Mutations in a nanobody designed against an Sm domain-containing protein

The target was an Sm domain-containing protein from the TACK group.

Target sequence: MADAFAKEMAEILNELVIVEIVNGDKITGKLKAFDPKTFSIILEDVAVEGEVYKKLVISGNNIARLYLKEKKVDMEKLKEEIEKYFPKLVDYKKEIGVIMVMNRVRVTDKGVEGPPGPATEKVKKIFEEFMKGYKASQA

Starting nanobody, numbered sequentially along the chain: EVQLVESGGGLVQAGGSLRLSCVASGITISNLALAWYRQPPGNERDWVATIGGSSTYYADSVKGRFTVSRDNAKNTLYLQMNSLEPEDTATYYCWDFDNIIWGQGTLVTVSS

Structure prediction before any mutation:
């Protein structure tokens, strides 16, 4: 089972994580490297005290906790983006996390489902562009 | 470069009919989803009808009275409006779901 820890860490490389330092501070960045012997890590694209650093090395001795940042899609912003192209045709059902376009095209954080045709394809393109921009803003 | 130009509006008596036209330039409409919207005086724009591929969709308030269609050879979207009512009075706009551009619209006034 020694490989299980290394396998789990390998699966979160390039993911956005929150690192809690022993003094309680939290640092958010993309996990670029992890040394299993020392627990030292390299984060990428890290904002600290108003500065953005391409890379940040954190010594394992200073790490208290590492959290995988939740990949949360902002469905309100997605609804607003779709509504630019489909005025008055977008219904966001917050309780179940579903956006309906023309009462026919279903949008969730997983993707777009709808009848074949140019309207469904347009919604798919909007979704894909939104997800690209969303990932870039989190990096 | 992409333009949608509406026409065919006018004054008509209740119960009458009109056909609106929307001529597109700078794009070919044959494979696009297109819509009609209307803005009653002093109110927000509301959706009227959509044509996408071969399917058509209508707001409940116009279902059975209005028909959306297109002529690909003329690159033109149509709205046939029958059994017009005073509440159909509005400026009518066409809309291409790929573009975020409104035309000037065409005014329809339905007198009682």
């Amino acid at each position: 089972m020694a490989d299980a820890f290394a396998k789990e860490m390998a699966e979160i490389l390039n993911e956005l994580v929150i690192v809690e330092i022993v003094n309680g501070d939290k640092i958010t960045g993309k996990l670029k490297a992890f040394d299993p012997k020392t627990f030292s890590i390299i984060l990428e694209d890290v904002a600290v005290e108003g500065e953005v650093y391409k890379k940040l090395v954190i010594s394992g001795n200073n790490i208290a906790r590492l959290y995988l940042k939740e990949k949360k899609v902002d469905m309100e912003k997605l609804k607003e983006e779709i509504e630019k192209y489909f005025p008055k045709l977008v219904d966001y059902k917050k309780e179940i996390g579903v956006i309906m376009v023309m009462n026919r095209v279903r949008v969730t954080d997983k993707g777009v489902e709808g009848p074949p045709g140019p309207a469904t394809e347009k919604v798919k393109k909007i979704f894909e562009e939104f997800m690209k921009g969303y990932k870039a803003s989190q990096a | 470069e992409v333009q949608l130009v509406e026409s065919g509006g006018g004054l008509v008596q209740a119960g009458g009919s009109l056909r609106l036209s929307c001529v597109a330039s700078g794009i070919t409409i044959s494979n696009l989803a297109l819509a009609w919207y209307r803005q009653p005086p002093g109110n927000e724009r509301d959706w009227v009808a959509t044509i996408g591929g071969s399917s058509t969709y209508y707001a409940d308030s116009v279902k059975g009275r209005f028909t959306v269609s297109r002529d690909n050879a003329k690159n033109t979207l149509y709205l046939q409006m029958n059994s017009l009512e005073p509440e159909d009075t509005a400026t009518y706009y066409c809309w291409d779901f790929d573009n975020i551009i409104w035309g000037q619209g065409t005014l329809v006034t339905v007198s009682s």

All structures and binding effects described here were computed, and none was measured.

The first candidate, Phe97→Ile in the nanobody's CDR3, ranked lower than the starting design, which remained the baseline. An aromatic ring gave way to a branched aliphatic side chain, but neither design had a reliable binding pose, so no particular contact could be blamed.

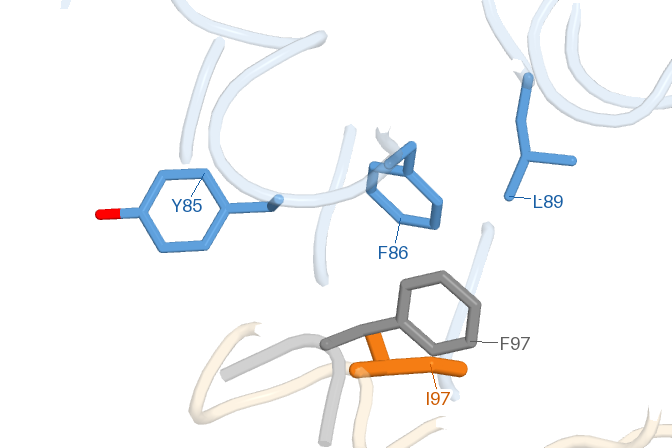
Phe97→Ile near target Tyr85, Phe86 and Leu89, with the old side chain in gray, the new one in orange and target residues in blue. Only one of the repeated predictions is pictured each time, with dashes for its possible hydrogen bonds; only those that persist from model to model count as bonds in the text.

Asp98→Tyr, also in CDR3, was disfavored by the calculation and was dropped. It replaced a negative charge with a large ring. The pose was still uncertain, leaving the result unexplained.

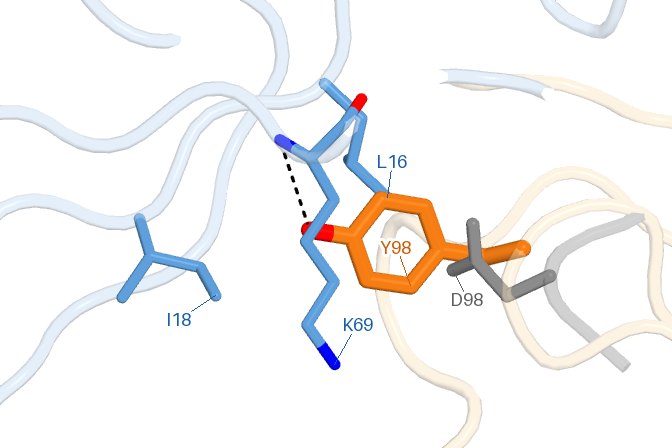
Asp98→Tyr with target Leu16, Ile18 and Lys69, the old binder superimposed on the new pose.

Tyr57→Trp in CDR2 left the ranking about level and was not retained. The larger aromatic group did nothing evident to settle the nanobody on the target.

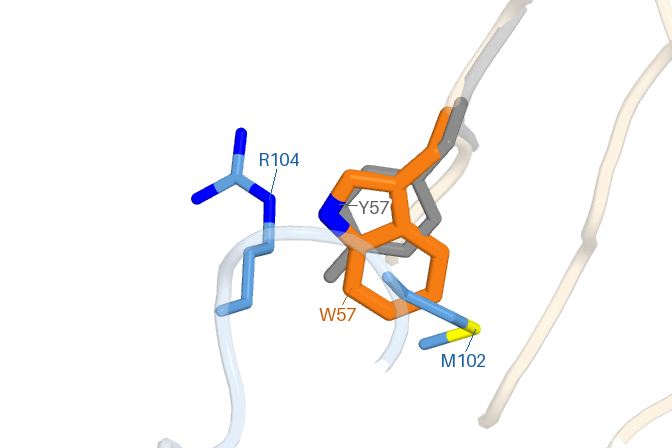
Tyr57→Trp with target Met102 and Arg104.

With Thr50→Val in CDR2, predicted binding was stronger, and this candidate became the baseline. The model now placed the nanobody with confidence, with Val50 against target Met102. Valine is shaped like threonine but has a methyl in place of the hydroxyl, which probably suited the nonpolar methionine better.

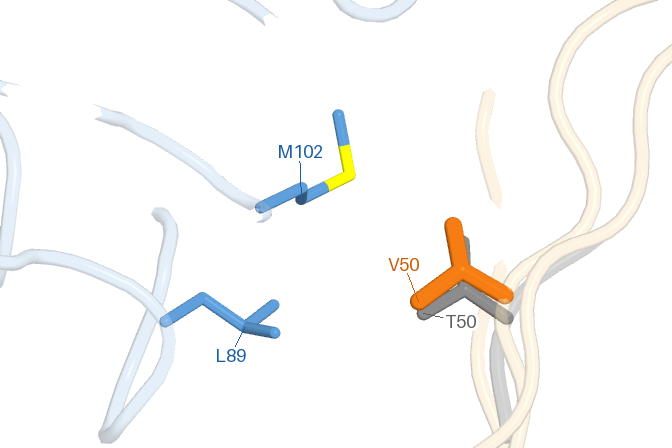
Thr50→Val with target Leu89 and Met102.

Ile100→Tyr in CDR3 was predicted to bind much more weakly and was discarded. Ile100 had rested against target Tyr85, whereas the mutant had no dependable pose. The longer, hydroxyl-bearing ring may have been hard to accommodate there.

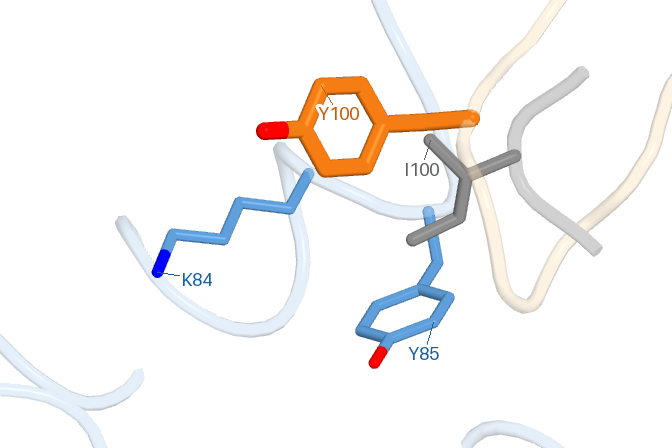
Ile100→Tyr with target Lys84 and Tyr85.

Asn31→Asp + Trp95→Gln, in CDR1 and CDR3 respectively, ranked far lower and was also discarded. Asn31 had only grazed target Pro118, while Trp95 had hydrogen-bonded to the backbone of target Tyr85 and packed against Tyr85 and Pro87. The mutant could not be placed reliably. Losing the tryptophan was the likelier cause, although the mutations were not tested separately.

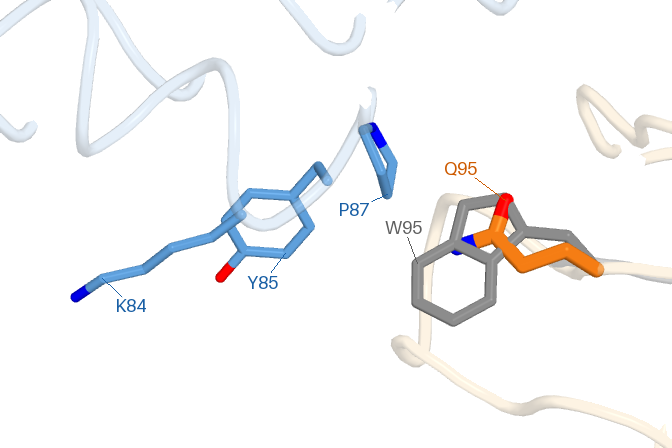
Trp95→Gln with target Lys84, Tyr85 and Pro87.

For Tyr57→Val, the modelled interface deteriorated sharply, so the baseline stood. Tyr57 had lain against target Arg104, and with valine the pose became uncertain. A short, purely nonpolar side chain may have been a poor neighbor for the arginine.

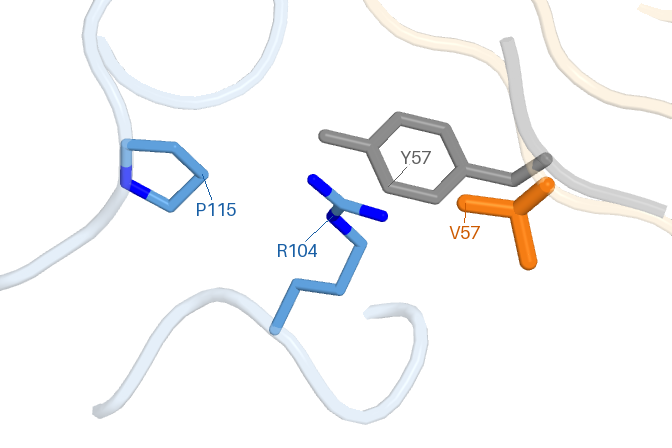
Tyr57→Val with target Arg104 and Pro115.

Gly52→Asp + Tyr57→Asn, both in CDR2, was predicted to bind much more tightly and became the baseline. Gly52 had made only marginal contact with target Pro118. Asp52 formed a salt bridge with target Arg104, hydrogen-bonded to the backbone of Ala119, and packed against Met102, Pro118 and Ala119. Asn57 gave up the tyrosine's contact with Arg104 and just brushed Met102, while nanobody Ser55 gained a hydrogen bond to Arg104. The pair appeared to trade packing on the arginine for polar partners suited to its charge, but the gain could not be assigned to either mutation alone.

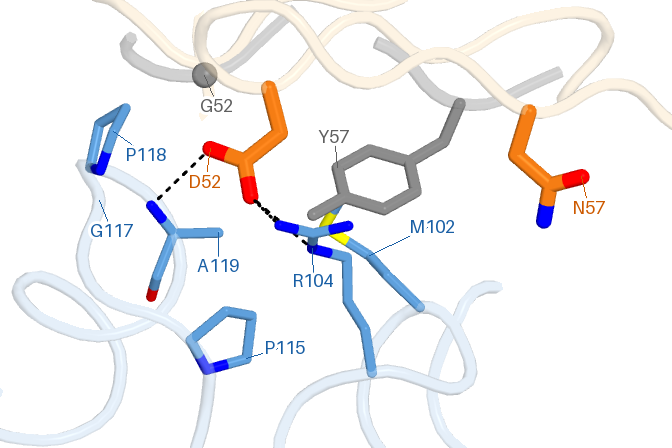
Gly52→Asp + Tyr57→Asn with target Met102, Arg104, Pro118 and Ala119.

Leu32→Val in CDR1 made little difference to predicted binding and was not kept. Both side chains lay at the fringe of target Pro118. Nanobody Ile100 gained contact with target Lys84, while nanobody Ala33 and Asp52 lost their packing on Pro118 and Asp98 lost its packing on target Lys122.

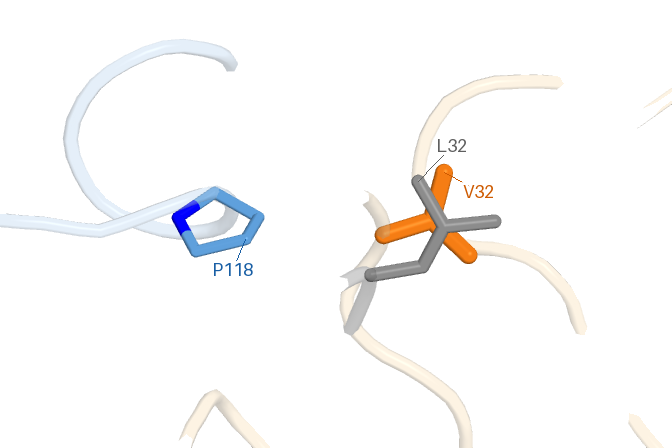
Leu32→Val with target Pro118.

Asp52→Tyr was strongly disfavored, leaving the baseline unchanged. The ring packed against target Met102 and Arg104, but the salt bridge and the hydrogen bond to Ala119 disappeared. The nanobody also lost the Ser55 hydrogen bond to Arg104, Ala33 packing on Pro118 and framework Asp46 packing on target Lys88. Added bulk apparently could not replace the carboxylate's interactions.

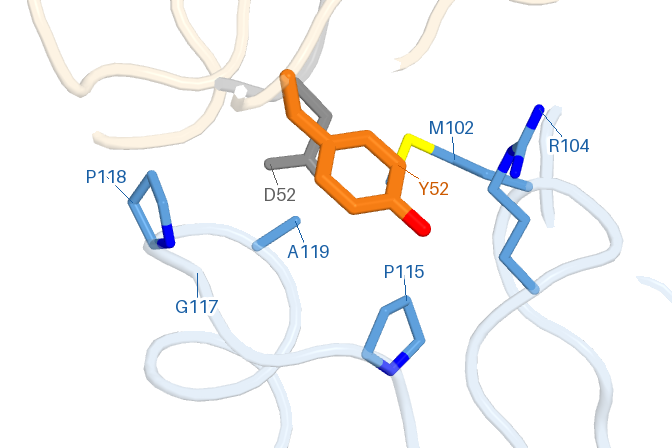
Asp52→Tyr with target Met102, Arg104, Pro118 and Ala119.

Leu32→Ile ranked about the same as the baseline and was set aside. Isoleucine also made only glancing contact with target Pro118, and nanobody Ala33 and Asp52 again lost their packing on that proline. Position 32 seemed too peripheral for these aliphatic exchanges to matter.

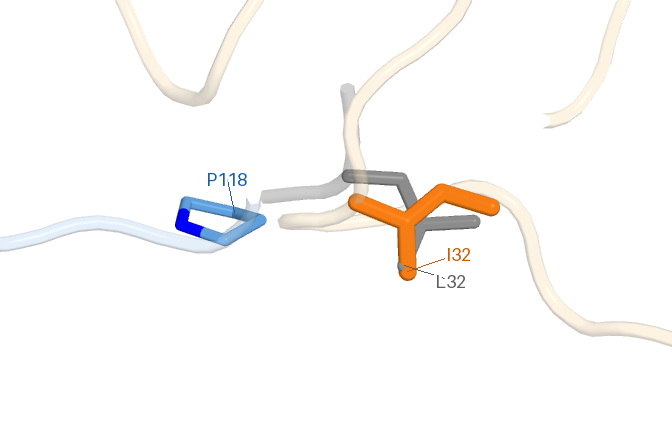
Leu32→Ile with target Pro118.

Predicted binding was much weaker with Asp52→Gln, which was not adopted. Glutamine preserved the backbone hydrogen bond to target Ala119 and the packing on Pro118 and Ala119, but lost the Arg104 salt bridge and the Met102 contact. Together with the tyrosine result, this suggested that the negative charge was important, although both replacements were also larger than aspartate.

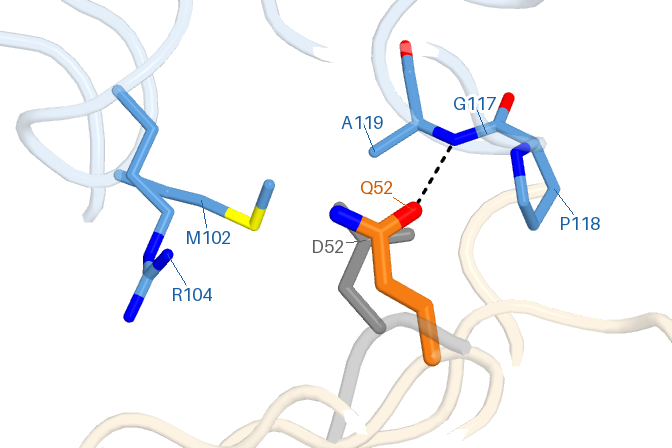
Asp52→Gln with target Met102, Arg104, Pro118 and Ala119.

Ala33→Tyr in CDR1 ranked far below the baseline and was dropped. The alanine had fitted against target Pro118 and Ala119, whereas the tyrosine met target Phe86 instead. Nanobody Ser55 lost its hydrogen bond to Arg104, and Asp98 its packing on Lys122. The ring was probably too large for the alanine's space and disturbed the surrounding fit.

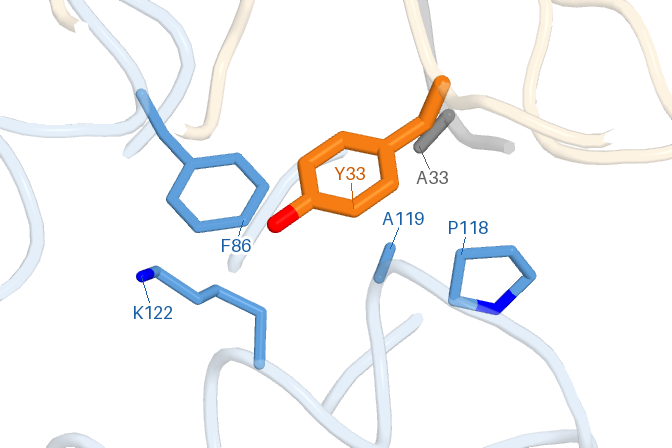
Ala33→Tyr with target Phe86, Pro118, Ala119 and Lys122.

The modelled interface improved with Ile100→Leu, which was carried forward as the baseline. Leucine packed against target Tyr85, as isoleucine had, while nanobody Ala33 and Asp52 lost their packing on Pro118. These contacts did not explain the gain. Leucine branches farther from the backbone and may have met the ring more comfortably, without tyrosine's bulk.

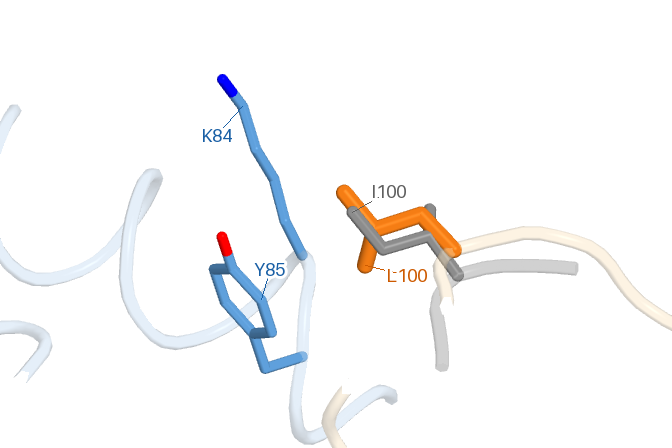
Ile100→Leu with target Lys84 and Tyr85.

Ser55→Asn in CDR2 left predicted binding essentially unchanged, and serine was retained. Asparagine kept the hydrogen bond to target Arg104 and added packing against it. Either small polar side chain seemed adequate.

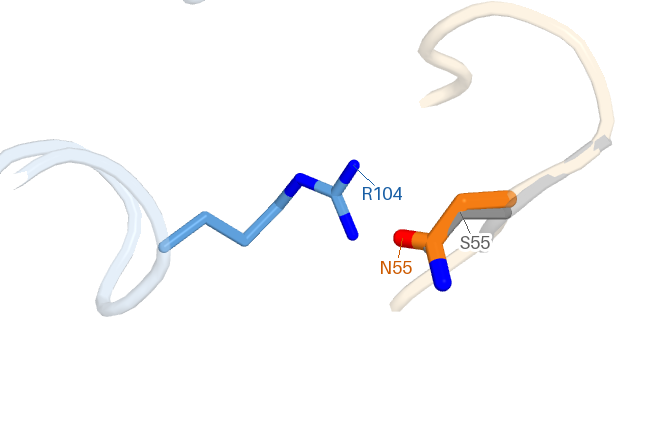
Ser55→Asn with target Arg104.

Ala33→Val was predicted to bind far more weakly and was rejected. Alanine had contacted target Ala119; valine reached both Pro118 and Ala119, and nanobody Phe97 gained contact with target Tyr85. The added contacts did not account for the decline. Since tyrosine had also fared poorly, crowding at position 33 was a plausible cause.

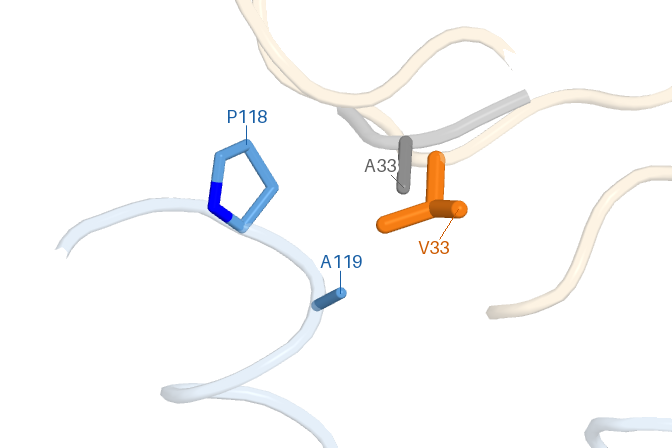
Ala33→Val with target Pro118 and Ala119.

Phe97→Val ranked lower and was not kept. Phenylalanine had spanned target Phe86 and Leu89, but valine reached only Phe86. Isoleucine had been disfavored here too, suggesting that this hydrophobic patch was better covered by a broad ring than by a smaller branched group.

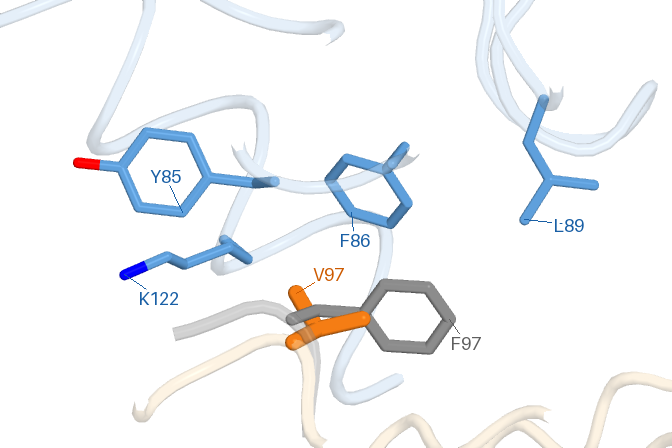
Phe97→Val with target Tyr85, Phe86, Leu89 and Lys122.

The best design overall carried Thr50→Val + Gly52→Asp + Tyr57→Asn + Ile100→Leu. It ranked far above the starting nanobody, and its interface was predicted with confidence.

Final sequence: EVQLVESGGGLVQAGGSLRLSCVASGITISNLALAWYRQPPGNERDWVAVIDGSSTNYADSVKGRFTVSRDNAKNTLYLQMNSLEPEDTATYYCWDFDNLIWGQGTLVTVSS

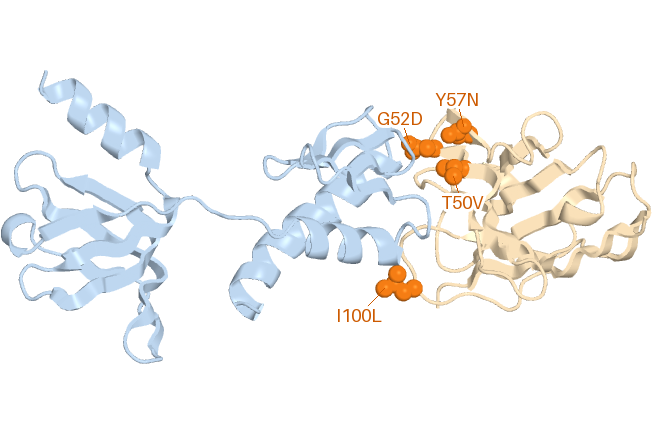
The whole final complex, with the target in pale blue, the binder in pale orange and side chains that differ from the start as orange spheres.

Against this target, the predictions favored hydrophobic coverage of Tyr85, Phe86, Pro87, Leu89 and Met102. On the nanobody, that meant a small nonpolar valine at position 50 against Leu89 and Met102, an aromatic ring at 97 across Phe86 and Leu89, and leucine at 100 against Tyr85. Trp95 packed on Pro87 and hydrogen-bonded to the Tyr85 backbone. The framework contributed through residues that were never varied: Tyr37 packed on Pro87 and hydrogen-bonded to its backbone, Trp47 lay against Lys88 and Leu89, and Asp46 against Lys88.

The predictions also favored acidic partners for the target's basic residues. The best supported was nanobody Asp52, which paired with Arg104 and hydrogen-bonded to the Ala119 backbone, accompanied by serine or asparagine at 55 and by the asparagine at 57 introduced with it. Nanobody Glu44 and Asp98 formed salt bridges with target Lys88 and Lys122, respectively. Position 33, facing target Ala119, did best with a small alanine, whereas 32 tolerated each aliphatic residue tried. The calculation argued against enlarging position 33, putting larger neutral residues at 52, shrinking the ring at 97 or placing tyrosine at 100, and, in the backgrounds tested, against valine at 57, tyrosine at 98 and Asn31→Asp + Trp95→Gln.